# An antibody Fv against a phosphate ABC transporter substrate-binding protein

The target is this Pseudomonadota protein, or possibly one domain of it: MPVRRLLLLCLISWLLVQPAAEVRAELVVVVNARCGVAAMTRNEVVNLFFGRTRQFFNGVEAQPVDMLDSHPDRARFYNALLGKDLSEINAYWSRQVFSGRMQPPTKLGSPEEVLKWVVSHPGGIGFVELSKADARVRVVYELAP

The starting Fv, its heavy (H:) and light (L:) chains each numbered sequentially: VH: QVQLVQSGAEVKKPGSSVKVSCKASGGTISKLNISWVRQAPGQGLEWMGWIKVISGSTNYAQKFQGRVIITADESSNTAYMELNSLKSEDTAVYYCAKIYIYLGDDPDDPLFPYLDIWGQGTMVTVSS VL: DIVLTQTPLSLPVSLGDQASISCRSSQSLLDSGGGNVLHWYLQKPGQSPKLLIYKISNRASGVPDRFSGSGSGTDFTLKISRVEAEDLGVYFCSQTDDDDITTFGAGTKLELK

Backbone model:
């Protein structure tokens, strides 16, 4: 190979070896920006999403929303939050429904639907990838820093 | 029920490194969150750090920051703890343990984490 | 940072004795939605630790009813109503917080006189 082609191949190879700046798909819990909640603990998040508490600590009624099982964010959320798979989560809700104690949150099909829910409900709370959160919502919990 | 099976005892020189393995048996490592704990001879238990395997997220005790690396390999179903720049004070039994988060069905039941399943331990001896 | 202080560090007993082990936390562990609660582990000679009591007073599967835990806030107690040979070993109190960081007491060695 001519020296110019070898130097060009080395430069291209060096550029290809550079790690792409991968935006890690970090999940975050978001609330309506006006609900008055700035941060939540892991246990507070779990208690609201599992219907164990009905209000934020400031007394605002929480209105949680979940994702469809078919959306990969659902499995990622509960695994990162609790180390539990969807069969365990669905079994929990089946027991709550059967005993008459609680109904599961509404499930939505996309992050855009989650954001619309959170914005349109004063106590709205949901989870999306960080890259999809915007100024209409407030990030209160990060699952994978 | 999953079991955690650790690698065998090791003898190391000061300044070297050790990499202890923790293999999941009867379960899938990617579904687990793994904590690492050590016990020097005649001493108590000391938390070193954890990994949440699905995300690769780690957290290390301040004492071990910069010396400990906790990883997992899903293809071998194994978690690892690497401790660098070994000193004689690092002579200990090293344990991996599964982090379990209890979530009761009754809203009045508390929510809490604990270490429910422990590996058998790996003795690491650091001597010249 | 939570510090757990166990007393005594060594507890010599005769078989059939009642035994009592204390654990004191530097901060309150009252459940306020934070999830911090106290657990007890038993490490028998030559074995890894095993969960004995979770959430102050609940026995793990297979733990006999001669073991009881109690306490609130900063002061916790593990009692054995009648010590048997299989109960010998080192008892650790512990808590794991919402960030899954684990703290242990120094341990109490239960041993024959």
């Amino acid at each position: 190979m001519p020296v110019r082609r070898l130097l060009l191949l080395c430069l291209i190879s060096w550029l290809l070896v550079q790690p792409a700046a991968e935006v890690r798909a970090e999940l975050v819990v978001v609330v309506n920006a006006r609900c008055g909640v700035a941060a939540m603990t892991r246990n507070e998040v779990v208690n609201l999403f599992f219907g164990r508490t009905r209000q934020f600590f400031n007394g605002v009624e929480a209105q949680p929303v979940d994702m469809l099982d078919s959306h990969p964010d659902r499995a990622r959320f509960y695994n990162a939050l609790l180390g539990k798979d969807l069969s365990e989560i669905n079994a929990y809700w089946s027991r709550q429904v059967f005993s008459g104690r609680m109904q599961p949150p509404t499930k939505l099909g996309s992050p855009e639907e989650v954001l619309k829910w959170v914005v349109s409900h004063p106590g709205g709370i949901g989870f999306v990838e960080l890259s999809k959160a915007d100024a209409r919502v407030r990030v209160v919990y990060e699952l994978a820093p | 029920q999953v079991q955690l099976v650790q690698s065998g005892a090791e003898v190391k020189k000061p300044g070297s490194s050790v990499k202890v393995s923790c293999k999941a048996s009867g379960g899938t490592i990617s579904k687990l969150n793994i904590s690492w704990v050590r016990q020097a001879p005649g001493q108590g238990l000391e938390w070193m750090g954890w990994i949440k395997v699905i995300s690769g997220s780690t957290n290390y005790a301040q004492k071990f920051q910069g010396r400990v690396i906790i990883t997992a390999d899903e293809s071998s179903n194994t978690a690892y703890m690497e401790l660098n720049s070994l000193k004689s004070e690092d002579t200990a039994v090293y344990y991996c343990a599964k982090i379990y988060i209890y979530l009761g069905d009754d809203p009045d039941d508390p929510l809490f984490p604990y270490l429910d399943i422990w590996g058998q331990g790996t003795m690491v001896t650091v001597s010249s | 940072d939570i510090v757990l202080t166990q007393t005594p560090l060594s507890l010599p007993v005769s078989l059939g004795d009642q035994a009592s082990i204390s654990c004191r936390s530097s901060q309150s562990l009252l459940d306020s939605g934070g999830g911090n609660v106290l657990h007890w582990y038993l490490q028998k000679p030559g074995q890894s630790p095993k969960l004995l009591i979770y959430k102050i007073s609940n026995r793990a599967s297979g733990v006999p009813d001669r073991f009881s835990g109690s306490g609130s806030g900063t002061d916790f107690t593990l009692k054995i109503s009648r010590v048997e040979a299989e109960d010998l070993g080192v008892y650790f109190c512990s808590q794991t917080d919402d960030d899954d960081i684990t703290t242990f007491g120094a341990g109490t060695k239960l041993e024959l006189k």

All structures and binding outcomes here are computational predictions, not assay measurements.

## CDR-H3 and the light-chain loops

The first variant puts arginine in place of H:Gly104 and isoleucine in place of H:Leu111, and is predicted to be harmful. The backbone at H:104 still hydrogen-bonds to the target's Arg52 (target residues carry no prefix). Isoleucine retains leucine's packing against Asn43 and Val46, and adds Arg52 and a backbone bond to Asn43. However, hydrogen bonds from H:Asp105 to Gln96 and from L:Asp98 to Asn43 disappear, and a positive charge near Arg52 may be unwelcome. The starting design remains the incumbent, the best so far; changes carry forward only when a variant displaces it.

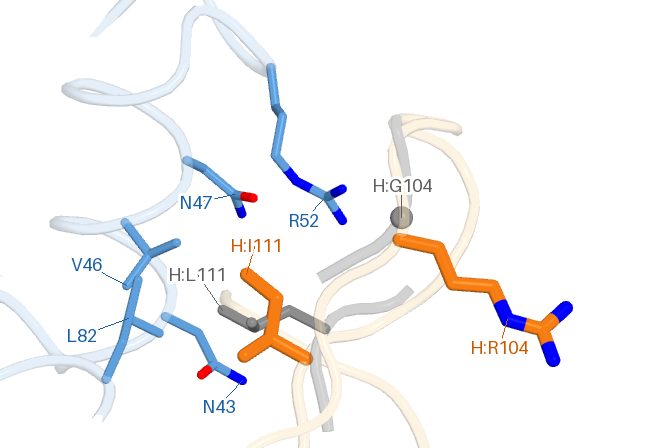
Isoleucine in place of H:Leu111 and arginine in place of H:Gly104 near Asn43, Val46 and Arg52, with old side chains gray, new ones orange and target residues blue. Throughout, dashed lines are the polar contacts of just the one model drawn; only those that persist from model to model count as bonds in the text.

Tryptophan in place of H:Asp109, with threonine in place of L:Gly34, is expected to hurt badly. The backbone bond from H:109 to Arg52 survives, and threonine rests against Asn43, which glycine only grazes. These contacts do not explain the drop, though losing a negative charge near Arg52 could contribute.

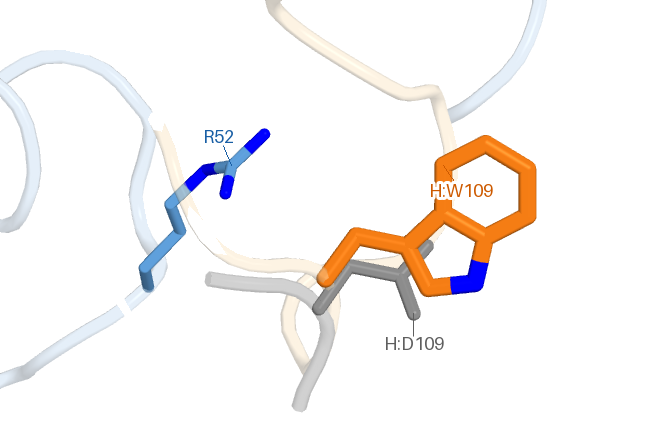
Tryptophan in place of H:Asp109, beside Arg52.

With alanine in place of L:Gly34 and asparagine in place of L:Asp100, the Fv is less likely to bind, by the model. Alanine, like glycine, hardly reaches Asn43. Asparagine turns the salt bridge with Arg42 into a neutral hydrogen bond, suggesting that charge matters here as well as shape.

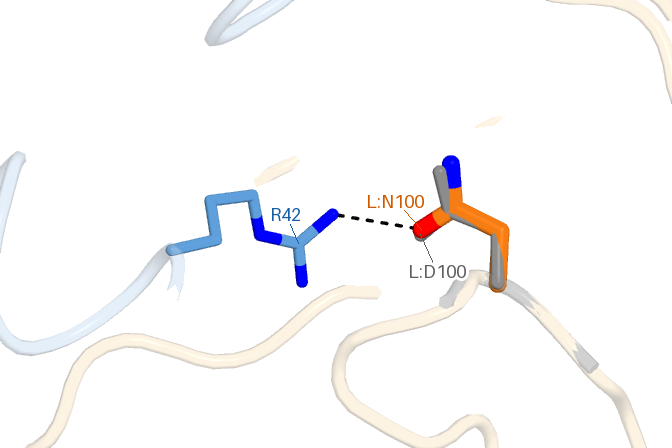
Asparagine in place of L:Asp100, beside Arg42.

## CDR-H2, CDR-L1 and the CDR3 loops

Leucine in place of H:Ser55, together with arginine in place of L:Gly33, is predicted to be helpful. Serine only brushes Ala144, whereas leucine settles against Arg76, Ala80 and Leu143, whose aliphatic surfaces suit a hydrophobic side chain. Glycine just skims Asn43; arginine lies against Glu44 and Phe57, forms a salt bridge with Glu44 and bonds through its backbone to Thr41. H:Asn33 also gains hydrogen bonds to the backbone of Asn79 and Ala80, and H:Lys52 to that of Ala80. Either change could be responsible, and both enter the new incumbent.

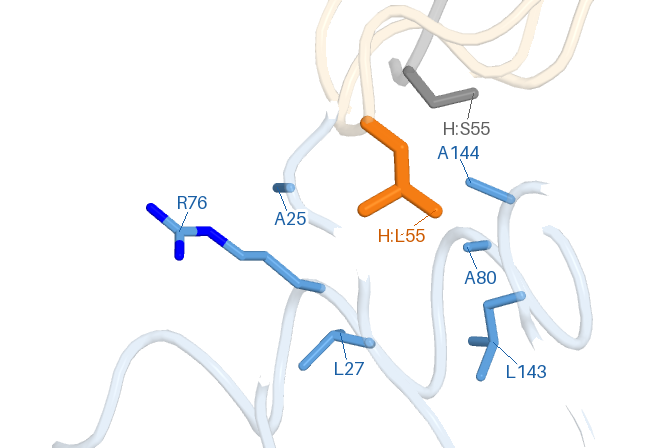
Leucine in place of H:Ser55, with Arg76, Ala80, Leu143 and Ala144.

Phenylalanine in place of H:Ile99 and glycine in place of H:Leu111 are predicted to be very damaging. The model cannot place this variant reliably on the target. Glycine removes the side chain covering Asn43 and Val46, while a ring at H:99, previously in marginal contact with Gly83, may crowd the base of the loop.

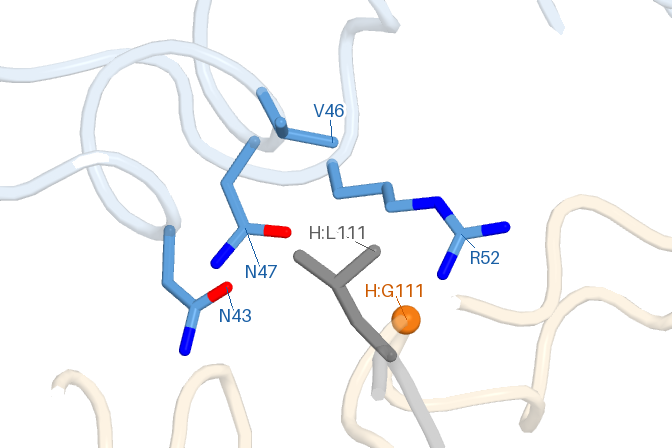
Glycine in place of H:Leu111, near Asn43, Val46 and Arg52.

Arginine in place of H:Leu103, paired with tryptophan in place of L:Asp98, makes binding far less likely, by the model. No dependable binding geometry emerges. In the incumbent, leucine lies against Phe50 and Arg52, while aspartate touches Thr41, forms a salt bridge with Arg42 and bonds to the backbone of Arg42 and Asn43. The variant plausibly mismatches both sites, bringing charge to a hydrophobic contact and bulk to a polar one.

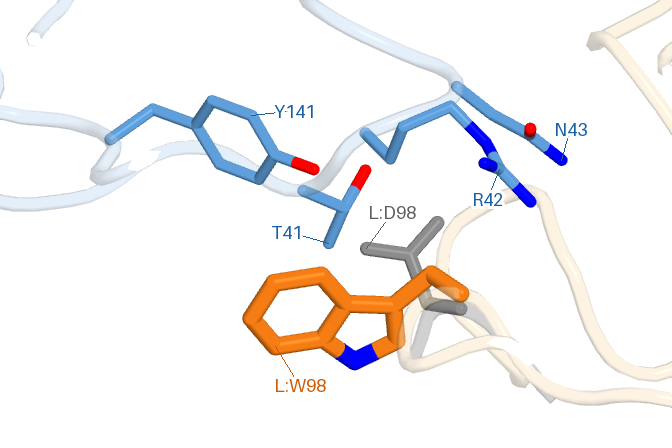
Tryptophan in place of L:Asp98 near Thr41, Arg42 and Asn43, with the variant laid onto the earlier design's pose.

A variant with tryptophan in place of H:Pro110 and asparagine in place of L:Asp31 is expected to hurt binding. Tryptophan makes as little contact with Arg52 as proline does, and neither residue at L:31 engages the target consistently. H:Ile54 gains contact with Ala80, but L:Asp98 loses its salt bridge to Arg42. The cost may be indirect, perhaps through loop shape.

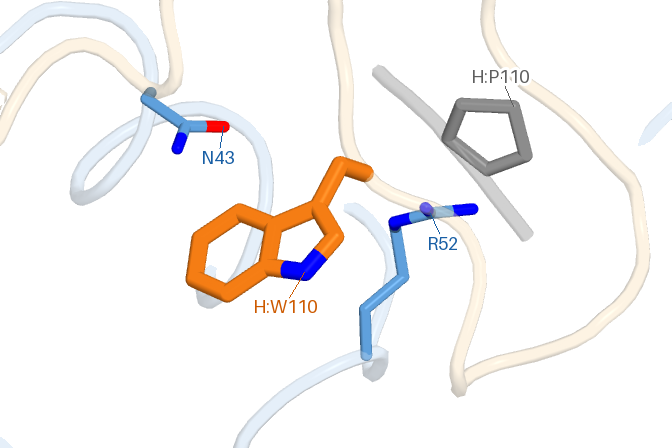
Tryptophan in place of H:Pro110, near Asn43 and Arg52.

Aspartate in place of H:Leu55, alongside asparagine in place of H:Asp109, is predicted to be strongly harmful. The complex's arrangement becomes uncertain. A carboxylate is probably costly to bury against Ala80 and Leu143, even with Arg76 nearby, and asparagine removes a charge from the loop that holds Arg52.

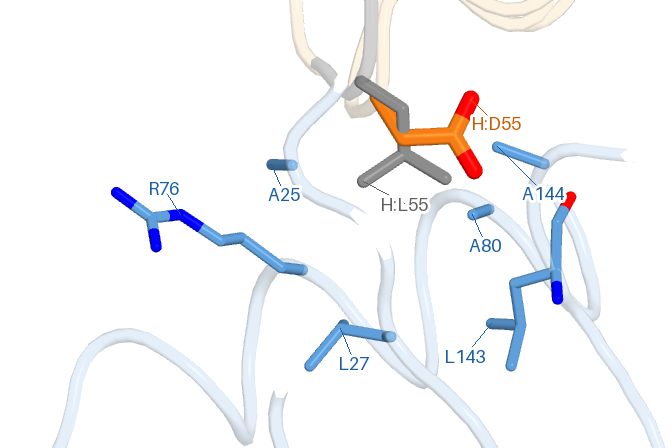
Aspartate in place of H:Leu55 near Arg76, Ala80 and Leu143, with the variant laid onto the earlier design's pose.

Tryptophan in place of H:Ser30 and serine in place of H:Leu55 leave the Fv less likely to bind, by the model. Tryptophan finds no lasting partner, losing even serine's faint contact with Asn79. Serine at H:55 gives up leucine's packing and merely brushes Ala144 and Pro145. H:Asn33 loses its bonds to Asn79 and Ala80, and H:Ile54 leaves Arg76. This suggests that leucine helps seat its neighbours, although the reversion is not tested alone.

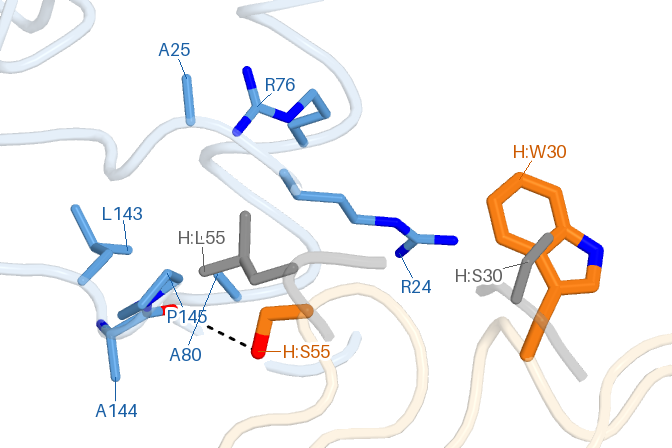
Serine in place of H:Leu55 and tryptophan in place of H:Ser30, with Arg76, Ala80, Ala144 and Pro145.

## The CDR3 loops around the target's Arg42 and Lys84

Arginine in place of both H:Tyr100 and H:Pro113 is expected to hurt severely. The model settles on no trustworthy complex. Tyrosine had rested against Lys84 and hydrogen-bonded to it and Glu88, while proline lay just within reach of Arg42. Each arginine thus arrives near a positive target residue, making repulsion a plausible cause.

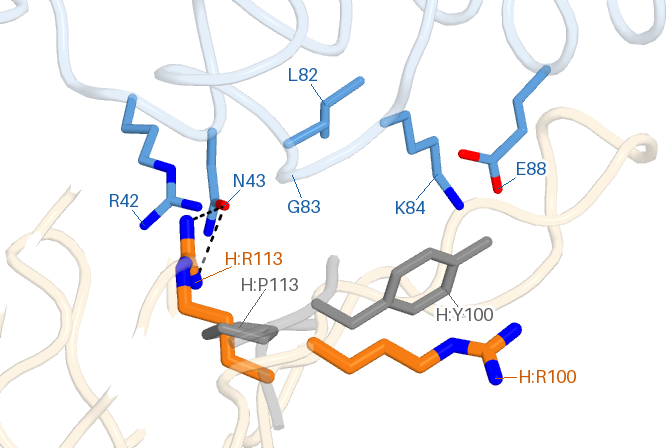
Arginine in place of H:Tyr100 and H:Pro113, with Arg42, Lys84 and Glu88.

Histidine in place of H:Tyr100, with arginine in place of L:Asp98, is predicted to be highly damaging. The Fv's placement is again unreliable. The shorter histidine may fail to span Lys84 and Glu88, and arginine reverses the charge that pairs with Arg42.

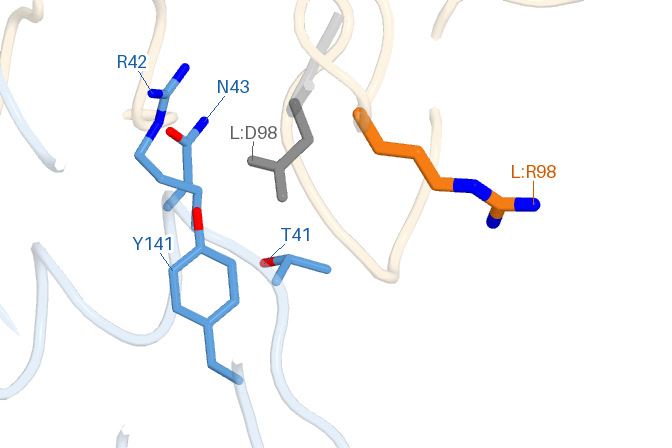
Arginine in place of L:Asp98 near Thr41, Arg42 and Asn43, with the variant laid onto the earlier design's pose.

Glutamine in place of H:Pro107 and tryptophan in place of H:Leu111 are predicted to be harmful. Glutamine keeps proline's contact with Arg52 and adds a bond to the Gly51 backbone. Tryptophan extends leucine's footprint to Arg42 and Leu82 and hydrogen-bonds to Asn43. Yet L:Asp98, despite a new backbone bond to Arg42, loses its salt bridge and its Thr41 contact, and H:Asn33 loses its bond to Ala80. The larger ring may disturb its neighbours, or the loop may miss proline's rigidity.

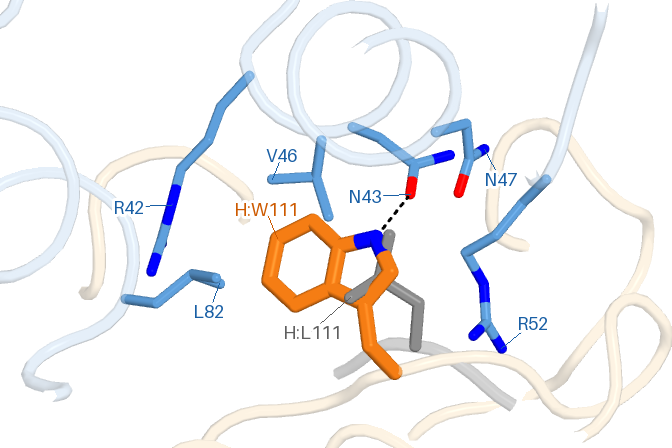
Tryptophan in place of H:Leu111, with Arg42, Asn43, Val46 and Leu82.

## CDR-H2 and the surrounding loops

With glutamate in place of H:Ser57 and lysine in place of L:Arg33, binding is less likely, by the model. Glutamate retains serine's contact with Ala144 and adds a salt bridge to Arg24. Lysine, although still positive, loses arginine's contacts with Thr41, Glu44 and Phe57 and only skims Asn43. Arginine's flat guanidinium group may offer more than charge.

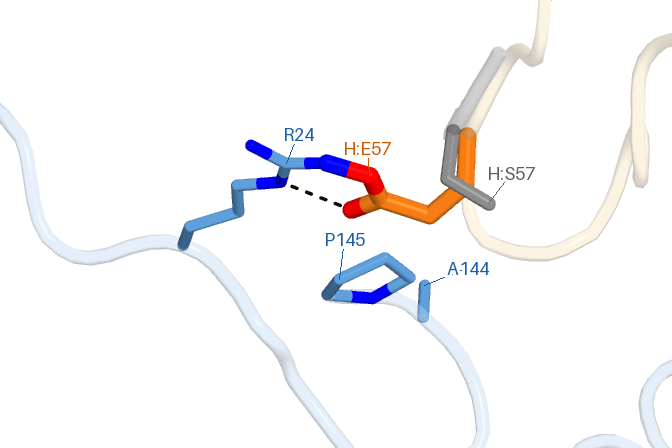
Glutamate in place of H:Ser57, with Arg24, Ala144 and Pro145.

Isoleucine in place of H:Leu55, combined with tyrosine in place of L:Asp100, is expected to hurt greatly. Isoleucine keeps Ala80 and Leu143 but trades Arg76 for Ala144, and H:Asn33 loses its bond to Ala80. Tyrosine leans on Arg42 and bonds to the Leu81 backbone, but cannot form aspartate's salt bridge. As with asparagine earlier, the missing charge is a suspect, though the altered branching at H:55 may also matter.

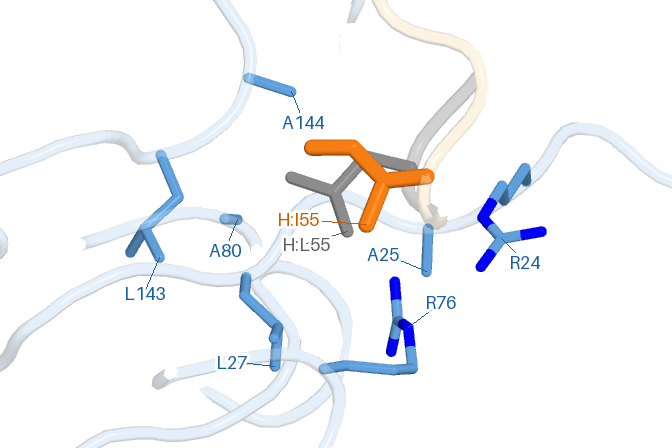
Isoleucine in place of H:Leu55, with Arg76, Ala80, Leu143 and Ala144.

Histidine in place of H:Asn33 and valine in place of H:Ile54 are predicted to be strongly advantageous. Histidine keeps asparagine's bond to the Asn79 backbone and exchanges the Ala80 bond for packing against Ala80 and Gly83. Valine retains isoleucine's contacts with Arg76 and Asn79, adds Ala80, and bonds through its backbone to Arg24. H:Leu55 now reaches Ala144 too. A flat ring and a smaller branched side chain may allow a closer fit, outweighing losses such as the bonds from H:Lys52 to Ala80 and H:Asp105 to Gln96. Both changes pass into the new incumbent.

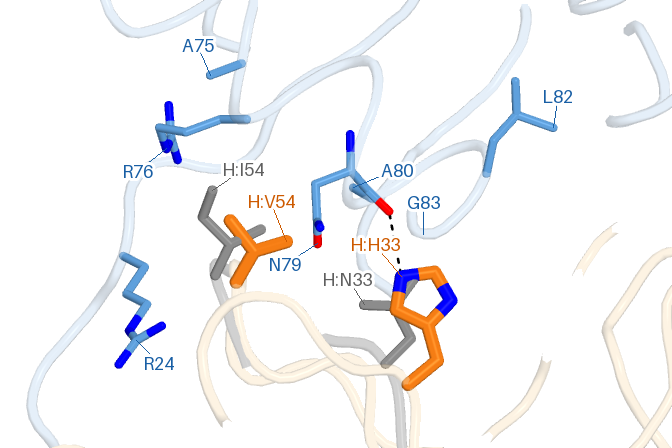
Valine in place of H:Ile54 and histidine in place of H:Asn33, with Arg24, Arg76, Asn79, Ala80 and Gly83.

Aspartate in place of H:Ser57, with glycine in place of H:Asp105, is predicted to be damaging. Aspartate touches Ala144 as serine does, without the bridge to Arg24 that the longer glutamate makes. Glycine forfeits the packing and salt bridge with Arg95, only grazing Tyr92 and Gln96, and H:Leu111 slips away from Asn43. The lost charge pair is the likeliest explanation.

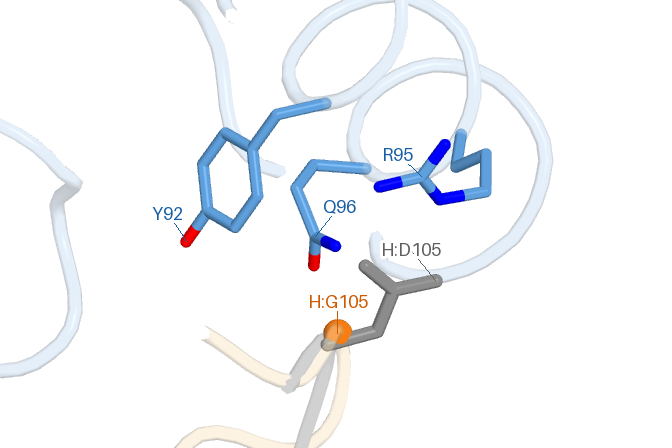
Glycine in place of H:Asp105, with Tyr92, Arg95 and Gln96.

Serine in place of H:Thr58 and glycine in place of H:Asp109 are expected to hurt. Neither residue at H:58 makes sustained contact with the target. Glycine loses the backbone bond to Arg52, perhaps because it leaves the loop more flexible.

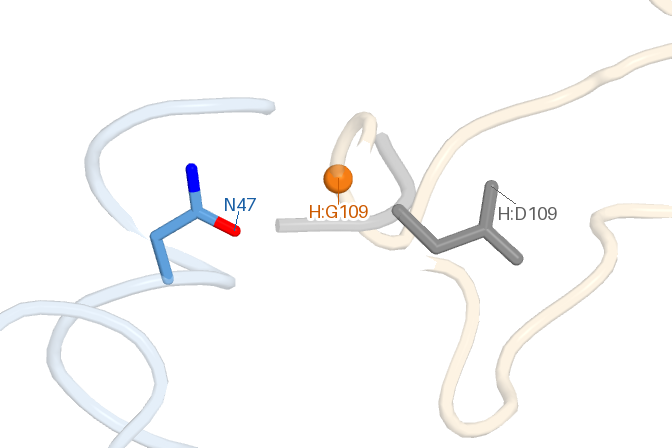
Glycine in place of H:Asp109 near Asn47, with the old binder laid onto the new pose.

## The whole interface

The best design carries H:His33, H:Val54, H:Leu55 and L:Arg33. It has a confidently modelled interface and is far more likely to bind than the starting Fv, by the model.

Its sequence is: VH: QVQLVQSGAEVKKPGSSVKVSCKASGGTISKLHISWVRQAPGQGLEWMGWIKVVLGSTNYAQKFQGRVIITADESSNTAYMELNSLKSEDTAVYYCAKIYIYLGDDPDDPLFPYLDIWGQGTMVTVSS VL: DIVLTQTPLSLPVSLGDQASISCRSSQSLLDSRGGNVLHWYLQKPGQSPKLLIYKISNRASGVPDRFSGSGSGTDFTLKISRVEAEDLGVYFCSQTDDDDITTFGAGTKLELK

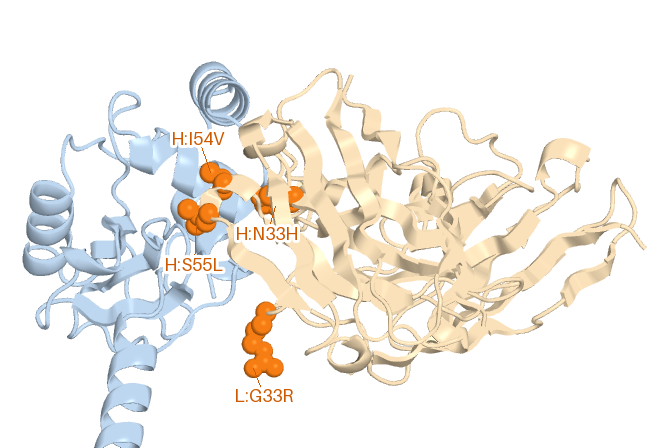
The final complex, with the target pale blue, the binder pale orange and side chains that differ from the start as orange spheres.

The predictions favor a close, largely nonpolar fit around the target's Arg76, Asn79, Ala80 and Leu143, with histidine at H:33, valine at H:54 and leucine at H:55. They also favor arginine at L:33, although only its backbone bond to Thr41 persists in the final model. Because changes come in pairs, each individual preference is an inference.

Along CDR-H3, the predictions favor tyrosine at H:100 and medium-sized hydrophobic residues beyond it: H:Ile101 against Leu82, H:Leu103 against Val46, Phe50 and Arg52, and H:Leu111 against Arg42, Asn43 and Val46. The target's arginines call for acidic partners, with L:Asp98 and L:Asp100 at Arg42 and H:Asp105 at Arg95. Arg52 is held by the backbone of H:Gly104, H:Asp106 and H:Asp109 and by packing from H:Pro107, so loop shape probably matters there.

The predictions argue against removing the aspartates that pair with Arg42 and Arg95, replacing H:Asp109 or the loop's prolines, or putting a small polar residue at H:55. They also discourage added positive charge near Arg42, Arg52 or Lys84, and bulky aromatics whose extra contacts come at the expense of a salt bridge.